# Mutating a minibinder against a Megalocytivirus KaiB domain-containing protein

Our target was the KaiB domain-containing protein from Megalocytivirus: MCDRMYAILYCSAESQHCDRLLQRLSDDAAALVGITVVNVDSADTRLWLQKTRPTVTAVPTLEICYFDGAIDIHVGLDPVCSFLGI

We started from this 93-residue minibinder: SDEPQASFLKQIISTHFKNLILELKLKIAEGASEEEIEKVIEERLDYYADVLIHMAKEYDVDIDILLKYFFEVFAENPEYYEEVKKKVKERLQ

Every structure and every change in binding was computed by a prediction model, not measured.

## Helix 1 and positions away from the contact surface

The first design carried Q11Y, replacing a glutamine in the binder's helix 1 that only grazed the target's Thr36 and Val37. Set against the starting binder, its predicted binding was inferior. No reliable pose emerged, so we can only suspect that a rigid ring fitted less well than a flexible amide.

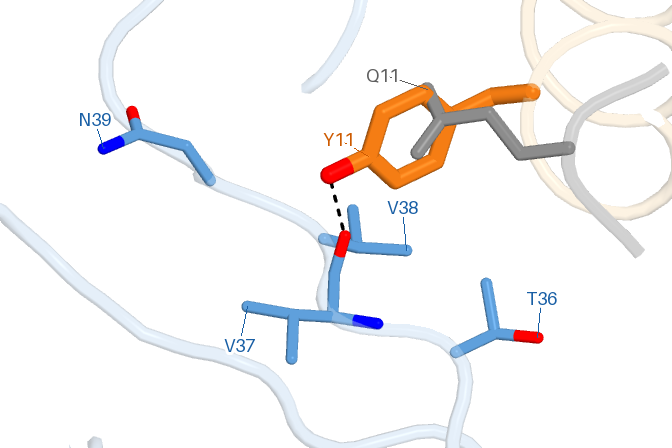
Q11Y beside target Thr36, Val37, Val38 and Asn39, with the old side chain in gray, the new one in orange and the target's residues in blue. Dashes in these pictures mark polar contacts in a single prediction; the text goes by what most predictions agree on, which may be fewer bonds.

Next came I28L in helix 1 and Y81F in helix 4, where neither original residue kept contact with the target. Were the binder to take on both, the prediction said, binding would hardly change. The new side chains also stayed off the target, which probably explained the result. The starting binder remained the current lead.

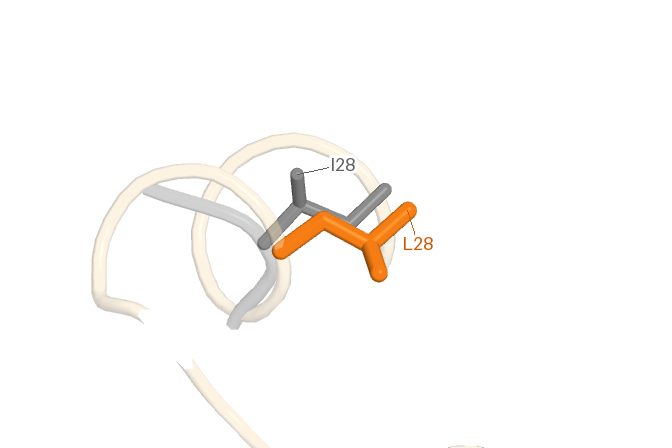
I28L, with the old binder laid onto the new pose and no target residue near enough to draw.

## Around the target's Tyr6

V51M changed a valine in helix 2 that rested against the target's Tyr6. In this design, the binder's modelled hold on the target was stronger, and it became the current lead. Met51 kept Tyr6 and also reached target Met5, while binder Pro4 gained contact with target Trp48. The longer, flexible side chain probably covered more of this nonpolar patch.

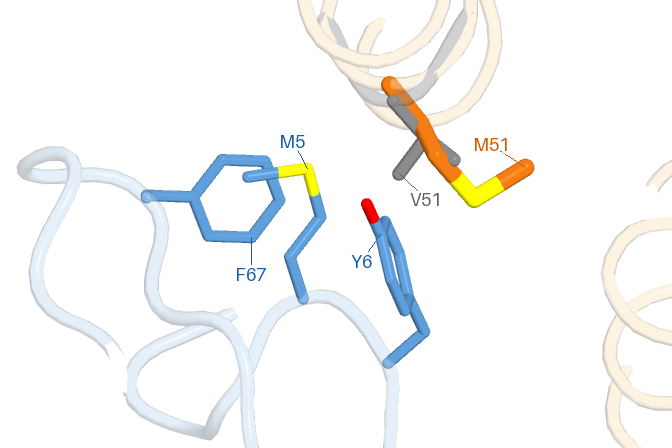
V51M with target Met5, Tyr6 and Phe67.

I12P replaced an isoleucine that nestled against the target's Tyr6, Ile8 and Thr36. Predicted affinity sank far below the current lead's, and the binder could not be placed with confidence. Proline lacks the backbone NH that a helix uses for hydrogen bonding, so it may have distorted helix 1 as well as removing hydrophobic contact.

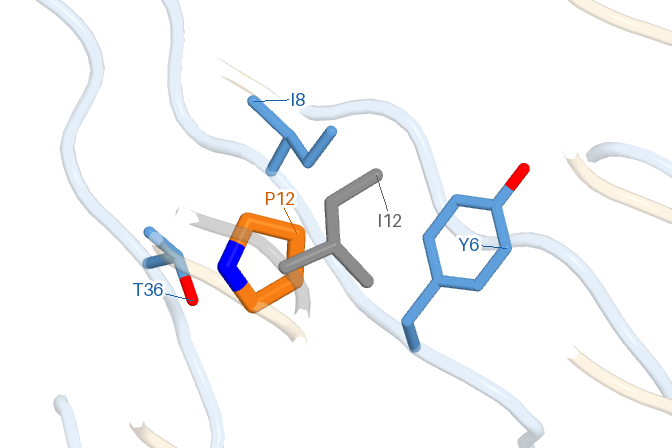
I12P with target Tyr6, Ile8 and Thr36.

The next design changed that same isoleucine with I12T and added Q5V, at a glutamine lying against the target's Trp48. With this pair, the binder ended up binding far worse in the prediction, with no dependable pose. Threonine may have brought a hydroxyl into a spot suited to hydrocarbon, but either mutation could have been responsible.

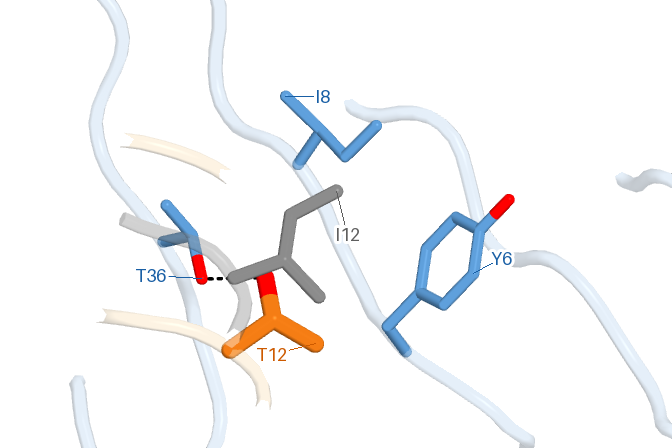
I12T with target Tyr6, Ile8 and Thr36.

M55Q altered another helix 2 residue that leaned on the target's Tyr6. Compared with the current lead, its computed binding was far superior, and the mutation was carried forward.

Gln55 still touched Tyr6, but the binder shifted. Its Ser7 now hydrogen-bonded to target Ser42 and touched Asp44, and its Pro4 reached target Leu47. Meanwhile, binder Phe8 and Ile12 left target Ile8, and Ile12 also left Tyr6. The gain may have come from this reseating, since the contact at position 55 did not explain it.

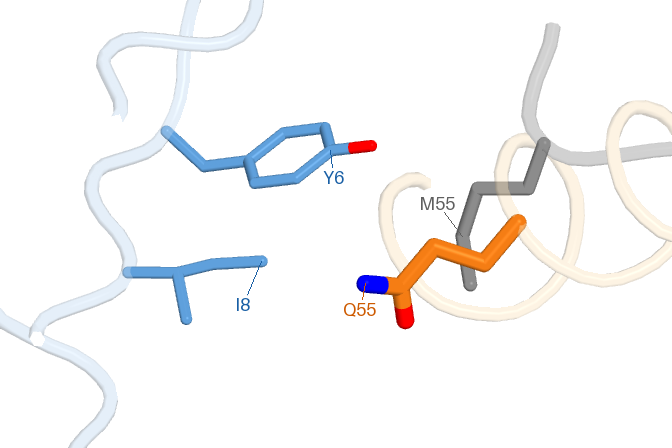
M55Q with target Tyr6 and Ile8.

## Near the N-termini of the two chains

E3Q and S7V came together. Binder Glu3 sat near the like-charged target Asp44, while binder Ser7 touched that aspartate and hydrogen-bonded to target Ser42 and Thr45. Adopting both was predicted to leave binding about the same, so the current lead stayed.

Neither new residue held a contact, and the pose shifted, returning binder Phe8 and Ile12 to target Ile8. That packing, along with reduced charge repulsion, may have offset the lost hydrogen bonds.

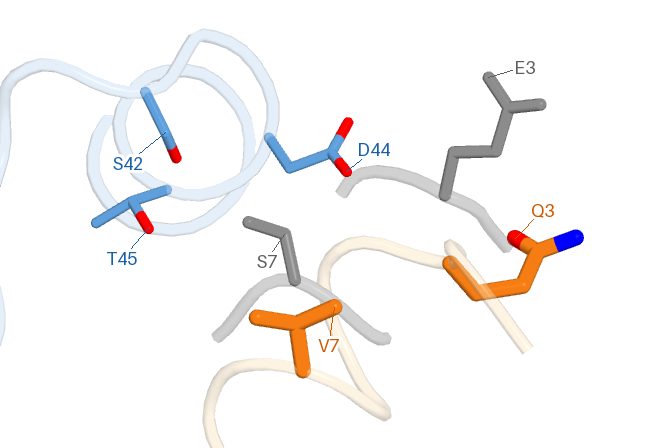
S7V and E3Q with target Ser42, Asp44 and Thr45.

Y47R replaced a helix 2 tyrosine that hydrogen-bonded to the backbone of the target's Met5. Here the binder's predicted grip was much weaker. Arg47 formed a salt bridge with target Asp3 and touched Phe67, but the backbone bond was gone, and the binder moved, its Ser7 losing target Ser42 and Asp44. The new charge pair apparently could not repay those losses.

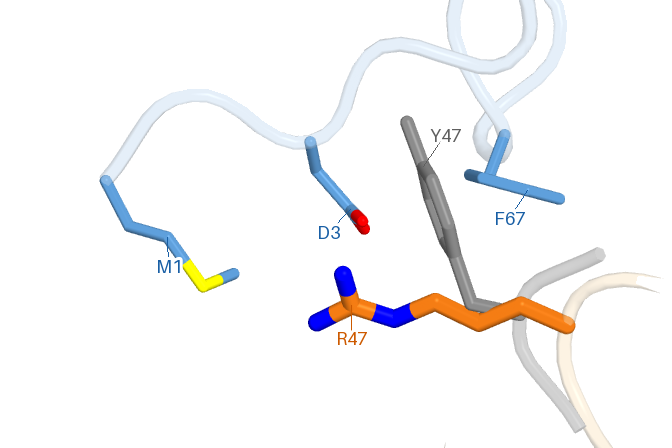
Y47R with target Met1, Asp3 and Phe67, the old binder laid onto the new pose.

A turn away, R44Y changed an arginine that only brushed the target's Val33. This design's expected affinity fell below that of the current lead. Tyr44 settled against target Cys2, and in a shifted pose binder Phe8 gained target Ile8 and Tyr10, while binder Ser7 again lost Ser42 and Asp44. The ring may have drawn the binder into a less favorable seat.

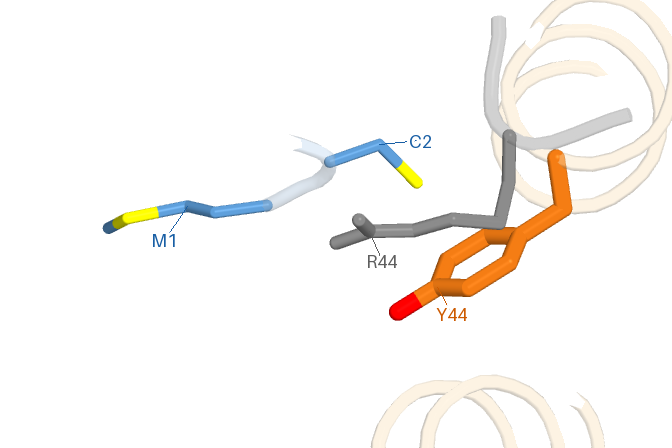
R44Y with target Met1 and Cys2, the old binder laid onto the new pose.

## The target's nonpolar patches and their rims

L26F and M51W enlarged binder residues that touched the target's Ala29 and Tyr6, respectively. As for this design, its modelled binding ended up far worse, and no trustworthy pose was found. Methionine had improved on valine at position 51, but a rigid indole may have been too bulky there. Phe26 could equally have been the trouble.

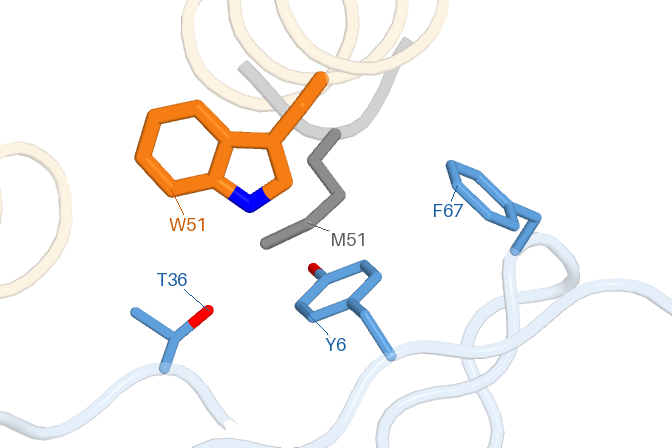
M51W with target Tyr6, Thr36 and Phe67, the variant laid onto the earlier design's pose.

Then came F8Y with T15S. Binder Phe8 lay against target Val38, Trp48 and Leu49, while binder Thr15 touched target Thr36 and Val37 and bonded to the latter's backbone. Set against the current lead, the design was superior in predicted binding and took its place.

Tyr8 kept the ring's contacts and added packing and a hydrogen bond with target Tyr10. Ser15 retained Thr36 and the backbone bond. The tyrosine hydroxyl offered a plausible explanation, though neither mutation was tested alone.

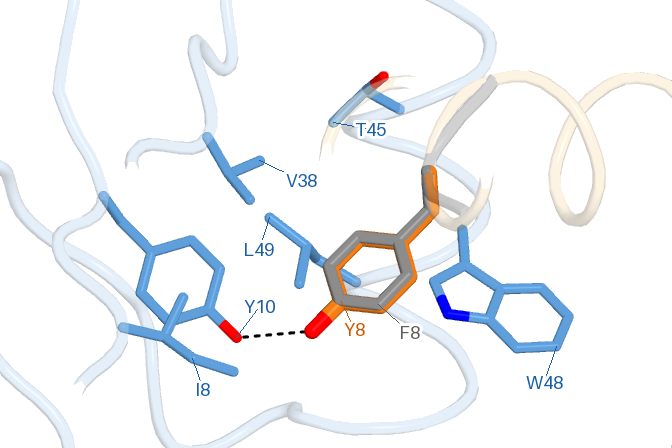
F8Y with target Ile8, Tyr10, Val38, Thr45, Trp48 and Leu49.

E3H and S7H replaced the glutamate that skimmed target Asp44 and the serine bonded to target Ser42 and Thr45. Were the binder to accept both histidines, the computed result would be a large loss of binding. His3 made no lasting contact, His7 kept only the bond to Ser42, and binder Pro4, Gln11 and Ile12 each lost some packing. A ring at position 7 may have crowded helix 1, although His3 could have contributed.

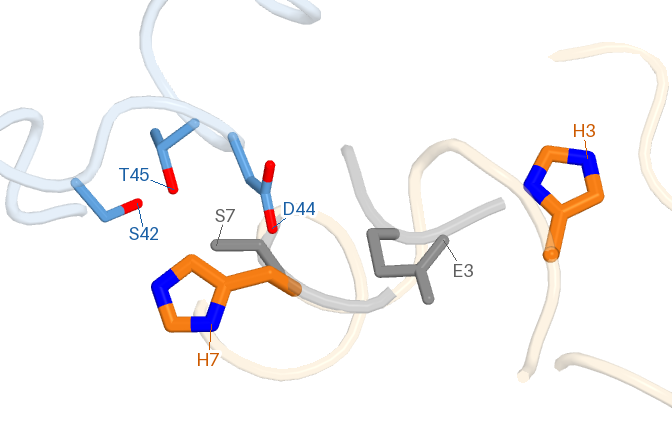
S7H and E3H with target Ser42, Asp44 and Thr45.

Y8T and H16S shortened two binder residues: the tyrosine among target Tyr10, Val38, Trp48 and Leu49, and a histidine resting on target Thr36. In this design, the predicted hold was far weaker, and the binder's placement was uncertain. Threonine was probably too short to span the tyrosine's site, but the histidine's share of the loss was unknown.

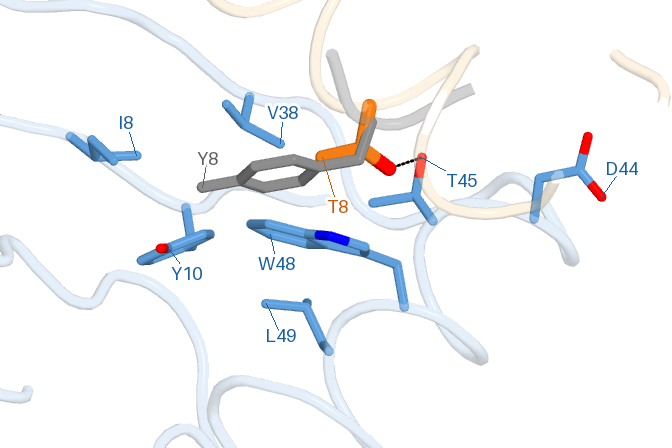
Y8T among target residues including Tyr10, Val38, Trp48 and Leu49.

## Along the target's strand from Thr36 to Asn39

I12V trimmed the isoleucine, which by now touched target Thr36 and Val38, while K39R changed a helix 2 lysine with no regular partner on the target. Predicted affinity stayed about level with the current lead's, and neither mutation was kept. Val12 touched only Thr36, Arg39 stayed clear, and binder Tyr59 lost its hydrogen bond to target Arg53. Position 12 seemed to tolerate a smaller hydrocarbon.

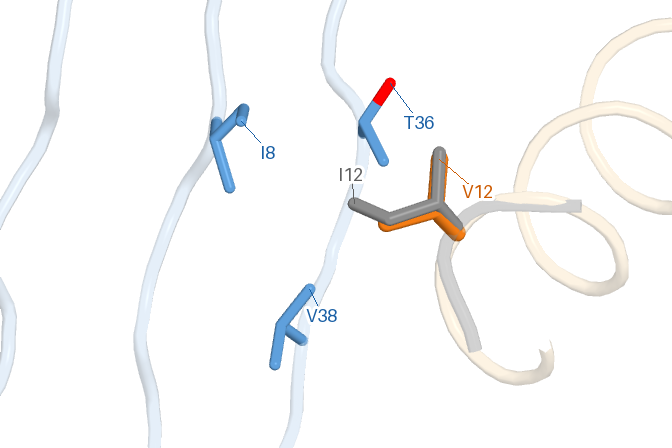
I12V with target Ile8, Thr36 and Val38.

Q11D changed a glutamine that, in the current lead, lay along target Val38 and Asn39 and hydrogen-bonded to the Asn39 backbone and to Thr45. With aspartate there, the binder was predicted to bind far worse, and it had no convincing pose. Aspartate is shorter and its charged side chain cannot donate hydrogen bonds, so it probably could not stand in for the amide.

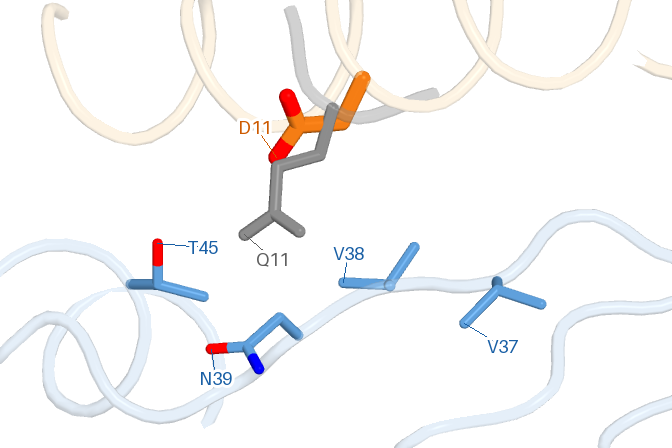
Q11D with target Val37, Val38, Asn39 and Thr45.

Q11Y returned at that glutamine, this time with H54W. Binder His54 touched target Tyr6 and Phe67, hydrogen-bonding to the former and to the latter's backbone. Weighed against the current lead, this design's modelled binding was far inferior, and its pose was unresolved. Both larger rings may have disrupted closely fitted hydrogen bonds. Q11Y had already been unfavorable alone, so the cost of Trp54 remained unclear.

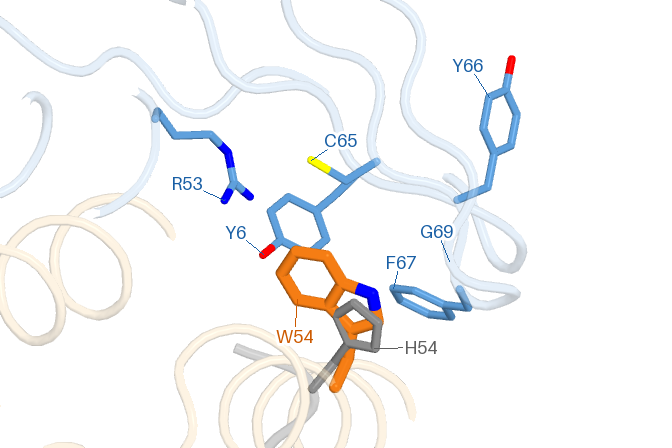
H54W among target residues including Tyr6, Arg53 and Phe67.

## Between the target's strands and its Asp44–Trp48 region

Y8R placed an arginine where the binder's tyrosine bonded to target Tyr10 and met Val38, Trp48 and Leu49. Taking it on was predicted to bring a large loss of binding. Arg8 found no stable partner, and the binder adopted a different pose. This largely hydrophobic site probably offered a charged group little in return for shedding its water.

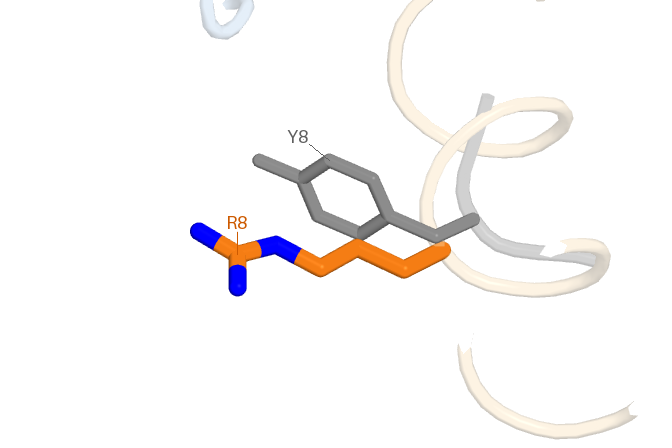
Y8R, with the old binder laid onto the new pose and no target residue near enough to draw.

Y8W exchanged the same tyrosine, with the same contacts, for another aromatic residue. The binder's computed hold on the target was much weaker, and no pose could be trusted. Since phenylalanine and tyrosine had both fitted, the site seemed to suit a single ring better than tryptophan's fused pair.

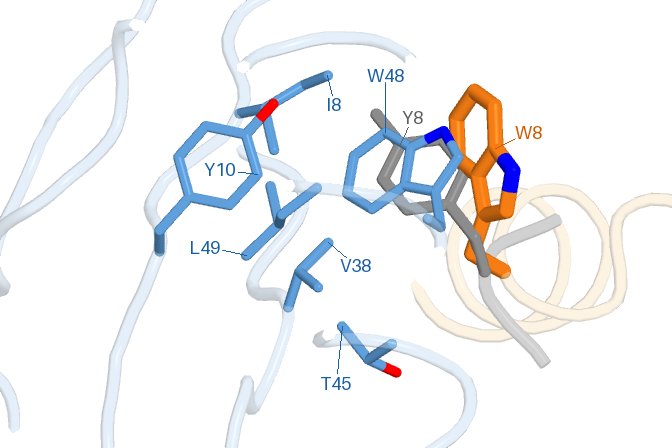
Y8W with target Ile8, Tyr10, Val38, Thr45, Trp48 and Leu49.

S7A was paired with I12V. Binder Ser7 bonded to target Ser42 and Thr45 and touched Asp44, while binder Ile12 met target Thr36 and Val38. As for this pair, the binder ended up with better predicted binding, and the design became the current lead.

Ala7 kept only Asp44, and Val12 only Thr36. In helix 2, however, binder Arg44 gained a hydrogen bond to the target's Val33 backbone, Met51 reached target Phe67, and Glu58 bonded to target Tyr6. Smaller side chains may have let the binder settle more snugly, and alanine favors helices. I12V had been neutral alongside K39R, which hinted at a role for Ala7 without isolating it.

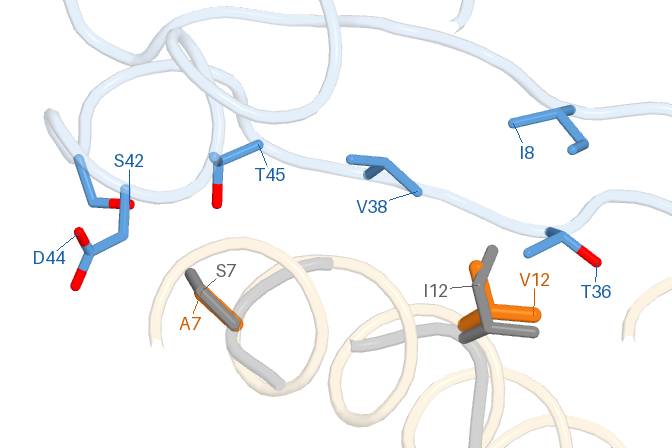
S7A and I12V with target Ile8, Thr36, Val38, Ser42, Asp44 and Thr45.

## The whole interface

That design was the best overall, with a confidently modelled interface and far better predicted binding than the start. It carried S7A, F8Y, I12V, T15S, V51M and M55Q.

Its sequence was: SDEPQAAYLKQVISSHFKNLILELKLKIAEGASEEEIEKVIEERLDYYADMLIHQAKEYDVDIDILLKYFFEVFAENPEYYEEVKKKVKERLQ

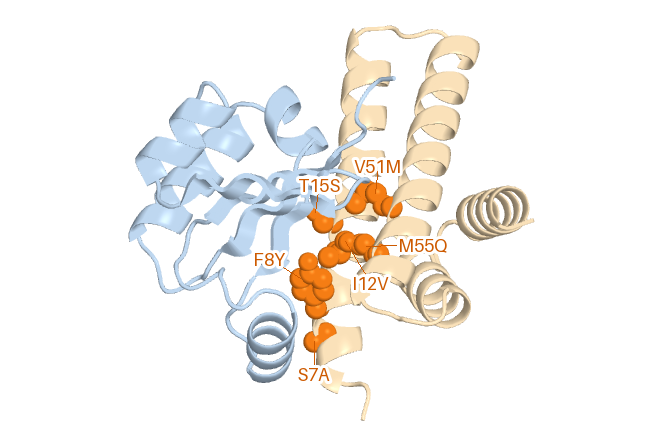
The final complex, with the target in pale blue, the binder in pale orange and the side chains that differ from the start as orange spheres.

So what did this target want from a binder? On helix 1, the predictions favored a single aromatic ring at position 8, with tyrosine covering target Val38, Trp48 and Leu49 while bonding to Tyr10. They favored glutamine at 11, which bonded to the backbone of the target's strand, as did serine or threonine at 15. A small residue suited position 7, and valine or isoleucine suited 12.

On helix 2, they favored tyrosine at 47 for the target's Met5 backbone and flexible methionine at 51 for its Tyr6 and Phe67, with binder His54 retained alongside. Glutamine was strongly preferred to methionine at 55, perhaps indirectly, since it was not among the final contacts.

The predictions argued against arginine or tryptophan at binder position 8, tyrosine or aspartate at 11, proline at 12, tyrosine at 44 and arginine at 47. Histidine at 7, threonine at 8 or 12, and tryptophan at 51 or 54 also looked unfavorable, though each was tried only alongside another mutation.